Interviewer: What is the target?

Designer: It is a secretion system C-terminal sorting domain-containing protein, or possibly one domain of it. The site combines an exposed strand, a helix and neighbouring loops, with both acidic and hydrophobic patches.

Interviewer: The target sequence is: MAGVDWYLQDLIINGEHYPPPRNSEIQNVQARFYAISNGDSADAFITFVCNEIYGLLIYDEFNPVFSFTYQENTFITCTLQVNEDYEGLYFNFFYAPFGSIYNYSITTDTNGYKVLLLTSPTGDKAIYGDNILSSEDFYSSQFAIHPNPAKNELFLTAKNTTQNLKIKIFNIEGKQLSSKSITLQDQKAIDVSQLLNGIYFLNIEDENGNTIIKKFMKE

The starting design is a 93-residue minibinder: MKLRMKLKVVYEEGDEIKTVEREYEFESDLRNVYTKVKSLLREFFRENPEFVNYDILEIIARLEYLDDGTWLPLGIQYYHKDSRIKFNVEDWI

Modelled complex:
Amino acid sequence: MAGVDWYLQDLIINGEHYPPPRNSEIQNVQARFYAISNGDSADAFITFVCNEIYGLLIYDEFNPVFSFTYQENTFITCTLQVNEDYEGLYFNFFYAPFGSIYNYSITTDTNGYKVLLLTSPTGDKAIYGDNILSSEDFYSSQFAIHPNPAKNELFLTAKNTTQNLKIKIFNIEGKQLSSKSITLQDQKAIDVSQLLNGIYFLNIEDENGNTIIKKFMKE
Amino acid sequence: MKLRMKLKVVYEEGDEIKTVEREYEFESDLRNVYTKVKSLLREFFRENPEFVNYDILEIIARLEYLDDGTWLPLGIQYYHKDSRIKFNVEDWI
Repeated sequence: MAGVDWYLQDLIINGEHYPPPRNSEIQNVQARFYAISNGDSADAFITFVCNEIYGLLIYDEFNPVFSFTYQENTFITCTLQVNEDYEGLYFNFFYAPFGSIYNYSITTDTNGYKVLLLTSPTGDKAIYGDNILSSEDFYSSQFAIHPNPAKNELFLTAKNTTQNLKIKIFNIEGKQLSSKSITLQDQKAIDVSQLLNGIYFLNIEDENGNTIIKKFMKE
Repeated sequence: MKLRMKLKVVYEEGDEIKTVEREYEFESDLRNVYTKVKSLLREFFRENPEFVNYDILEIIARLEYLDDGTWLPLGIQYYHKDSRIKFNVEDWI
């Protein structure tokens, strides 16, 4: 765990998924474990959104768990409300009585990148990758479009639960052709019948300001 | 759970160093403690907007929870004027 830049990919609170926002104020939510003492184990923790949490840790000798013995955080206001709201969810994940148990596991994904899973005392989860690109790939994979090529409708689906999204369509020259806010539960039909045949880009922005782009062909 | 926040603000008005202290008791579950604490900090500054005119030297909010009749520590919200992350009262009003 120590000496790795961990990039938050997802936060699961009470079974609901909250991927981190990306915007002008924050590019990534990061966490680090590091040694303060001359030991080989991490005994400190820092994570941040706009503010920082600094924690002192103890590790169990035999089980993949740690607990906080001390925790402090800064307090400023995020400029963007979406980041302020997300910081609330993320920082609450770390608020527990000192000595409470956090489980950790590290696995390797299909691309050879490491994945850190933290489980809080309340059973909530934080998932980190050791590569900034794996965080982008993970978020992009949460959405799919079909059919491609599309004739009259393009269906947007998500792997996760209900989300409020802003959907924009751009042509290959970067001109915005439409903008619509939707609520995605399982899938949502997007009317593309008025588009000329050709290549287009679907921009998907979630409530947290995260954006991805999906390329599709209209025929 | 039952919690309290013990707030101390050290500030400079002219050449004098002054301190204000407040205590807030509240109930919350673990998933909402941080958010509730930030809400109480906003309430303090909104009720005391004159702090925009002061040089704040230090802010300490000590968090505790009640366990079986005893208050135990939970965490600290901290600001010092020399901190890397800058505090601005106007953002809290």

How do we judge a swap?

Designer: Each round is compared with the working design, the best so far. All structures and outcomes here are computed predictions, untested by experiment.

Interviewer: Does the binder hold the target more tightly with Ile76Val?

Designer: Seemingly not; its predicted grip stays similar. This position in the binder's fourth strand makes backbone hydrogen bonds with target Gln71 and Asn73 and rests against Tyr70 and Glu72. Valine, also branched and suited to strands, preserves all of that. The working design keeps isoleucine.

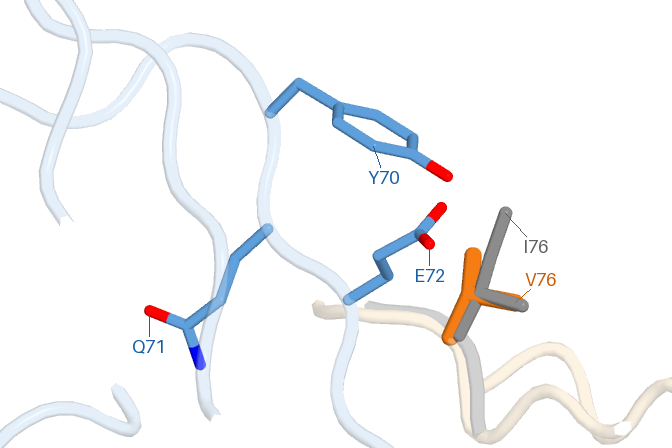
Ile76Val beside target Tyr70, Gln71 and Glu72, with the old side chain gray, the new one orange and target residues blue. Dashes in these pictures mark polar contacts in a single prediction; a bond that most other predictions lack is treated as absent in the text.

Interviewer: What would you expect Ile59Trp to do to binding?

Designer: Probably weaken it. Either side chain reaches target Phe75 from the third strand. With tryptophan, binder Tyr79 and Phe87 lose that ring, while binder Tyr34, Val37 and Lys38 gain it. The bulk appears to rearrange a pocket that already fits, so isoleucine stays.

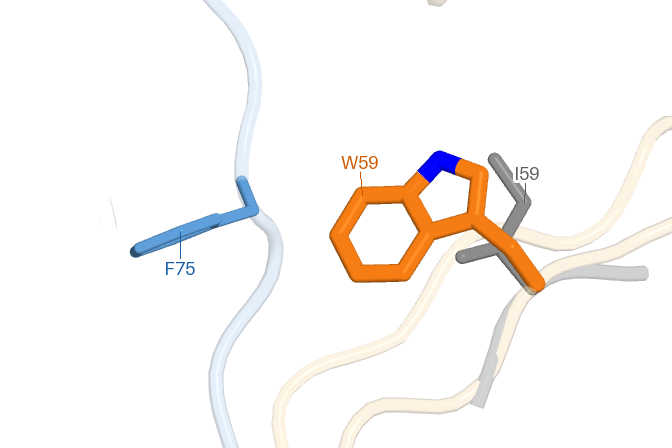
Ile59Trp beside target Phe75.

Interviewer: With Leu63Ser, would the binder hold on more firmly?

Designer: No, less firmly, by prediction. Leucine in the third strand lies against target Tyr95, whereas small, polar serine finds no lasting partner. The binder shifts, and its Ile59 leaves target Phe75. Leucine probably helps seat the interface, and it remains.

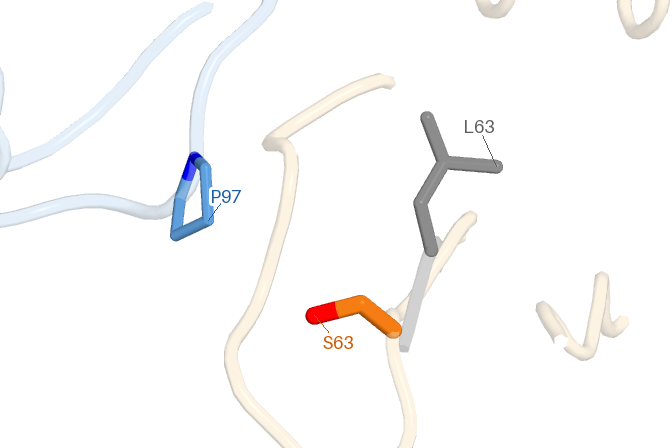
Leu63Ser near target Pro97, with the old binder laid onto the new pose.

Interviewer: I need something at least as good as the working design. Does Tyr79Ile clear that bar?

Designer: No, it is predicted to fall far short. This fourth-strand position still touches target Phe75, but binder Ile59 no longer does, and binder Lys38 loses its hydrogen bond to the backbone of target Ile76. Tyrosine's flat ring may shape the pocket in a way isoleucine cannot. The swap is dropped.

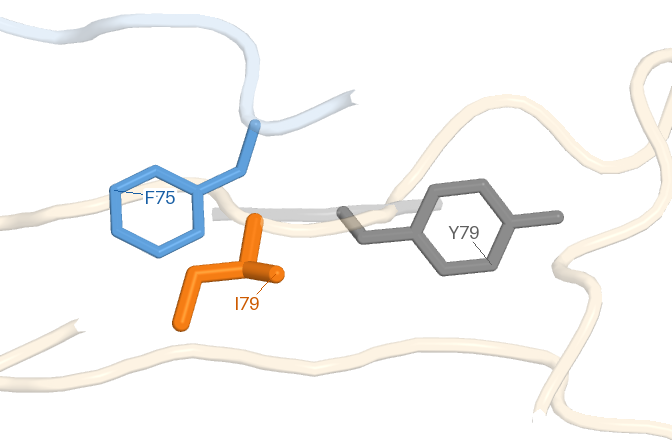
Tyr79Ile beside target Phe75, with the old binder laid onto the new pose.

Interviewer: Do Arg31Glu and Ile59Trp together make binding more or less avid?

Designer: Less avid, in the model. Arg31, in a binder loop, forms a salt bridge with target Asp124 and a hydrogen bond to the backbone of target Thr122. Glutamate loses both and brings a like charge near the aspartate. Tryptophan again rearranges contacts around target Phe75. Since it hurts alone, glutamate's share is unclear. Neither is kept.

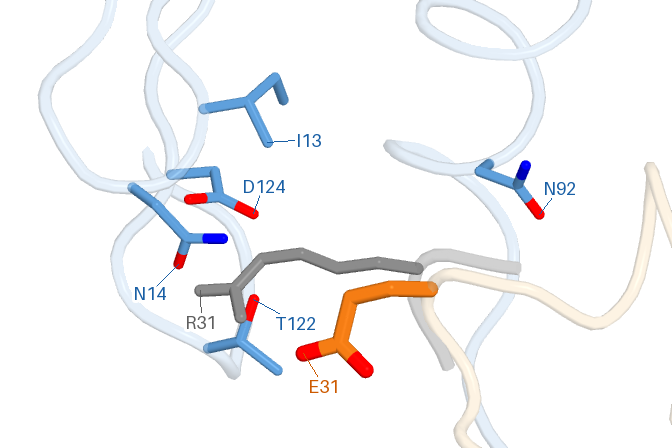
Arg31Glu near target Asn92, Thr122 and Asp124.

Interviewer: Does Arg31His give a tighter hold?

Designer: Seemingly not; the computed grip is similar. Histidine gives up the bond to target Thr122 but replaces the salt bridge to target Asp124 with a hydrogen bond, and the backbone bond to target Asn92 persists. A polar partner for the aspartate may be enough. Arginine stays.

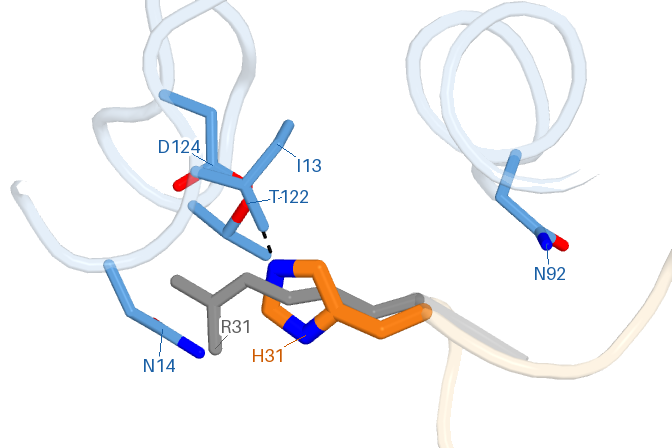
Arg31His near target Asn92, Thr122 and Asp124.

Interviewer: What should Pro73Trp do to binding strength, if anything?

Designer: Probably nothing, going by the prediction. Proline in the fourth strand touches target Phe98, and tryptophan reaches target Tyr70 as well. Meanwhile binder Gln77 trades its hydrogen bond to target Asn73 for simple contact. The added surface brings no clear benefit, so proline remains.

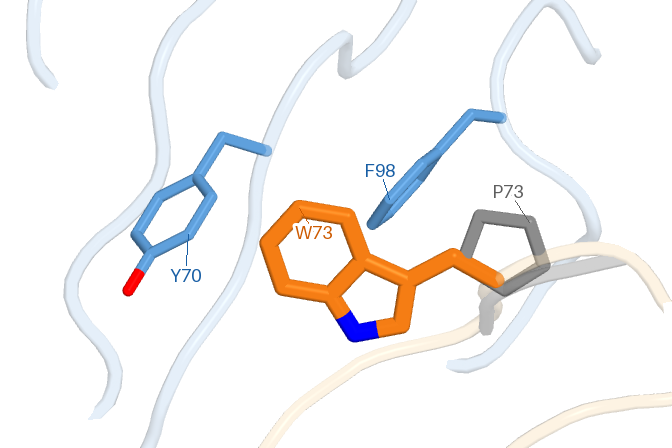
Pro73Trp beside target Tyr70 and Phe98.

Interviewer: Would Gly75Tyr make the hold firmer?

Designer: No, the modelled hold is far less firm. This fourth-strand glycine only grazes target Gln71 and Phe98. Tyrosine meets target Tyr95, but binder Leu63 loses that residue, and binder Leu30 and Arg31 lose target Thr122. There seems to be too little room for a ring, and glycine stays.

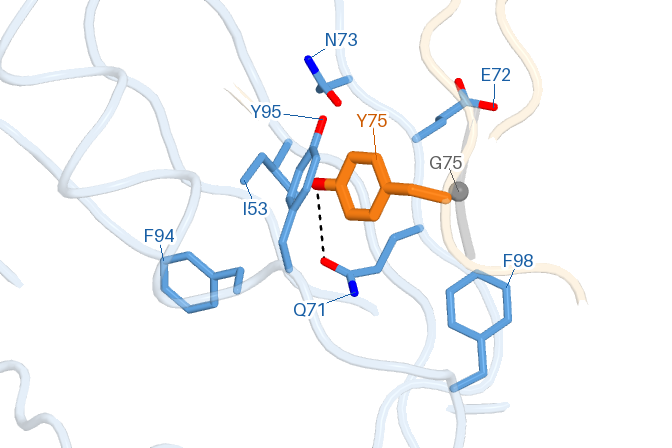
Gly75Tyr among target Gln71, Asn73, Tyr95 and Phe98.

Interviewer: Does Tyr65Trp at least match the working design?

Designer: Yes, and it is predicted to surpass it. Both residues lie against target Pro97 from the third strand, and binder Leu74 now also reaches target Tyr95. Proline sits well on aromatic faces, so tryptophan's broader one may cover it better. Trp65 enters the working design.

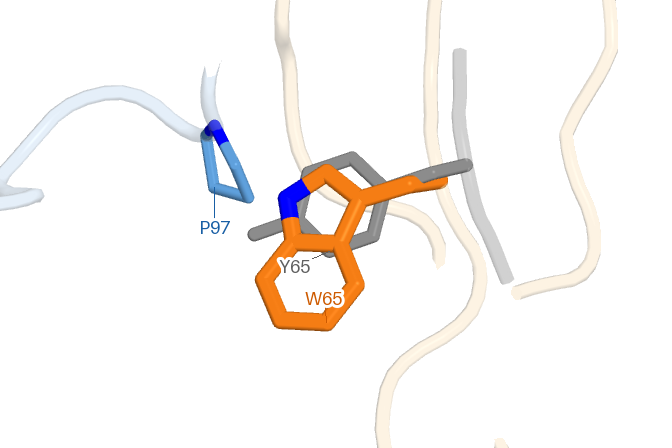
Tyr65Trp beside target Pro97.

Interviewer: Is binding more or less avid with Tyr34Lys and Tyr78Asn?

Designer: Far less avid, by prediction. Tyr34, in the binder's first helix, hydrogen-bonds to target Glu87 and nestles against Gly88, Phe91, Asn92 and Tyr95. Binder Tyr78 pairs its backbone with target Asn73. With both replaced, the model cannot place the binder reliably, so there are no new contacts to interpret and neither swap can be singled out. Both are dropped.

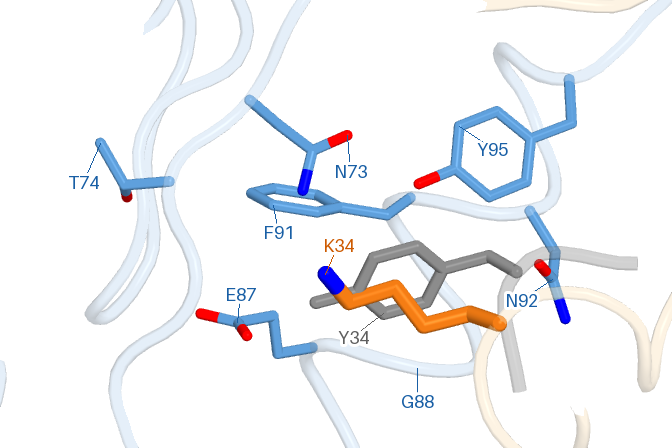
Tyr34Lys with target Glu87, Phe91, Asn92 and Tyr95.

Interviewer: With Trp65 in place, does Ile59Trp tighten the grip?

Designer: Seemingly not; the predicted grip loosens. Tryptophan still touches target Phe75, and binder Tyr79 and Phe87 again lose it. The same crowding is the likely cause, so Ile59 stays.

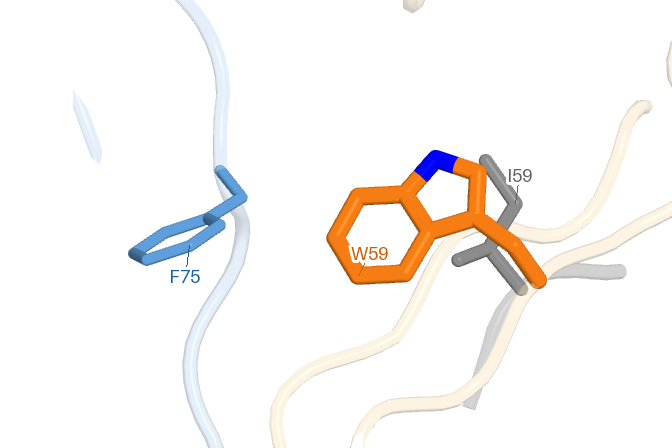
Ile59Trp next to target Phe75.

Interviewer: What do you expect from Ile85Tyr with Trp92Phe?

Designer: I expect stronger binding. Both are binder loop positions. Tyr85 keeps isoleucine's contacts with target Glu52, Thr74 and Ile76, reaches Asn51 and adds a hydrogen bond to Glu52, which suits a partly polar patch. The smaller Phe92 retains target Phe75 but releases target Ile76. Either swap could be responsible, and both are carried forward.

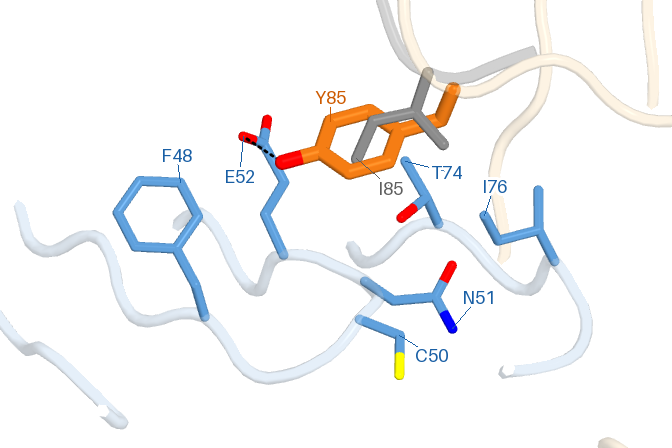
Ile85Tyr among target Asn51, Glu52, Thr74 and Ile76.

Interviewer: Would Val33Arg with Asp91Asn hold on more firmly?

Designer: No, far less firmly, the model suggests. In the first helix, arginine keeps valine's contacts with target Asn92 and Tyr95, adds a hydrogen bond to the Tyr95 backbone and reaches Ala96. Binder loop position 91 only brushes target Thr77 either way. Binder Tyr34 loses target Asn73, and binder Tyr85 loses target Asn51, but the contacts don't explain so large a drop. Neither swap is kept.

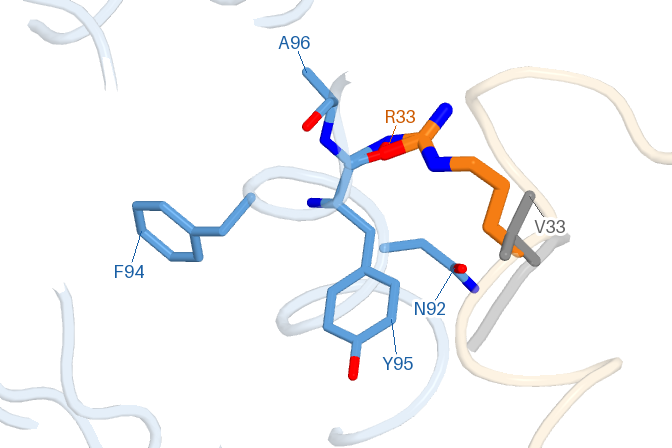
Val33Arg near target Asn92, Tyr95 and Ala96.

Interviewer: Does Tyr34Ser clear the bar set by the working design?

Designer: No, its predicted binding falls far short. Serine retains the backbone bond to target Asn92 and touches Tyr95, but loses target Asn73, Glu87, Gly88 and Phe91. Binder Lys38 and Arg42 also lose hydrogen bonds to target Ile76 and Thr77, respectively. Tyrosine probably anchors the whole helix, and it stays.

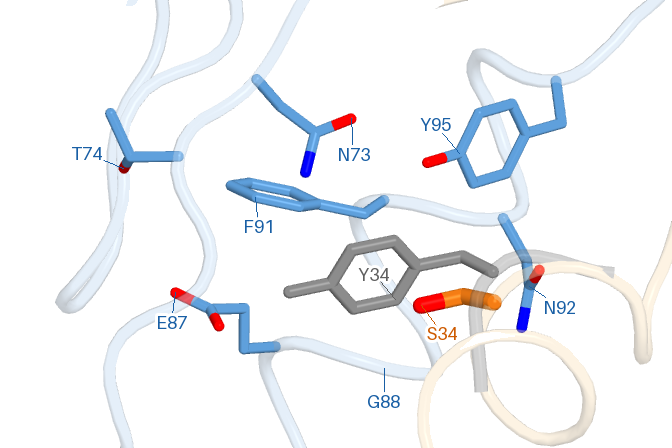
Tyr34Ser among target Glu87, Gly88, Phe91, Asn92 and Tyr95.

Interviewer: Does the Leu74Ile variant bind more or less avidly?

Designer: About equally, as computed. Both side chains meet target Ala96 and Pro97 from the fourth strand, suggesting that this patch accepts either hydrophobic shape. Leucine remains.

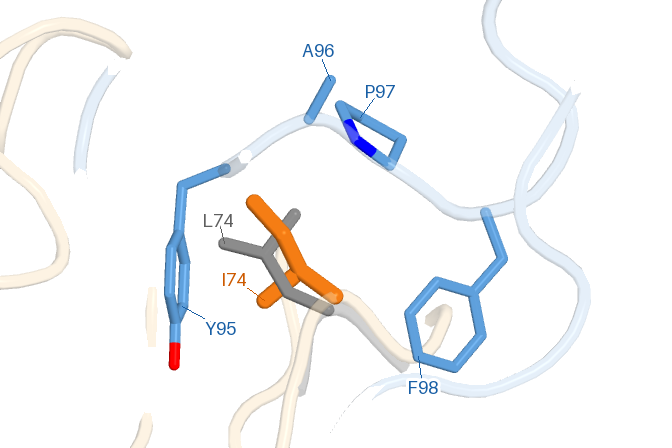
Leu74Ile beside target Ala96 and Pro97.

Interviewer: Does Gln77Phe hold the target more tightly?

Designer: Seemingly yes, according to the prediction. Glutamine in the fourth strand hydrogen-bonds to target Asn73 and Tyr95 and touches Phe75. Phenylalanine gives up those bonds and lies against Asn73 and Phe75. Burying a ring beside the target's own may be worth more than polar bonds that compete with water. Phe77 joins the working design.

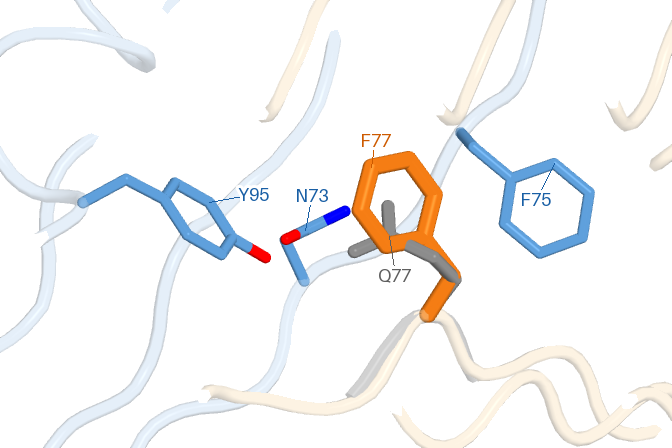
Gln77Phe among target Asn73, Phe75 and Tyr95.

Interviewer: Which design is best overall?

Designer: The one carrying Tyr65Trp, Gln77Phe, Ile85Tyr and Trp92Phe. It is predicted to be far better than the start, with a confidently modelled interface. Its sequence is: MKLRMKLKVVYEEGDEIKTVEREYEFESDLRNVYTKVKSLLREFFRENPEFVNYDILEIIARLEWLDDGTWLPLGIFYYHKDSRYKFNVEDFI

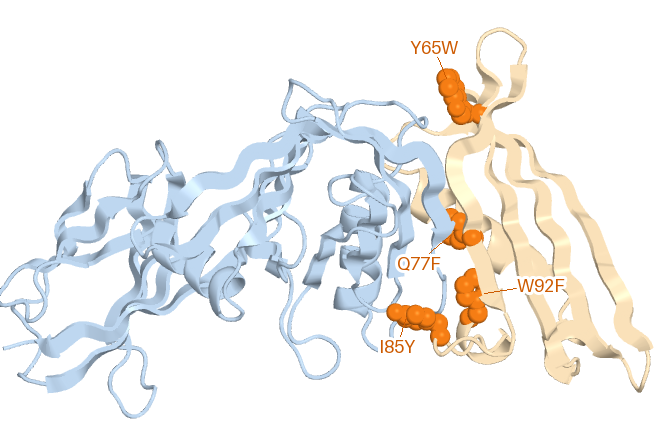
The final complex, with the target pale blue, the binder pale orange and side chains that differ from the start as orange spheres.

Interviewer: What does this target want from a binder?

Designer: The predictions favor a fitted hydrophobic pocket around target Phe75, lined by binder Leu41, Ile59, Phe77, Tyr79, Phe87 and Phe92. They favor binder Tyr34 against the target's helix, Leu63 on target Tyr95 and a broad ring at binder position 65 over target Pro97.

Around that core, the best design pairs its fourth strand with the target's backbone, offers Lys38 and Arg42 to the acidic patch of target Glu84 and Glu87, and hydrogen-bonds Tyr85 to target Glu52, though Tyr85's benefit is seen only alongside Phe92. Binder positions 31, 73, 74 and 76 tolerate the single swaps tried, without clear gain.

In the binder, the predictions argue against large rings at 59 or 75, serine at 34 or 63, isoleucine at 79, and the pairs Tyr34Lys with Tyr78Asn and Val33Arg with Asp91Asn. An extra contact appears to be worth little if it unseats its neighbours.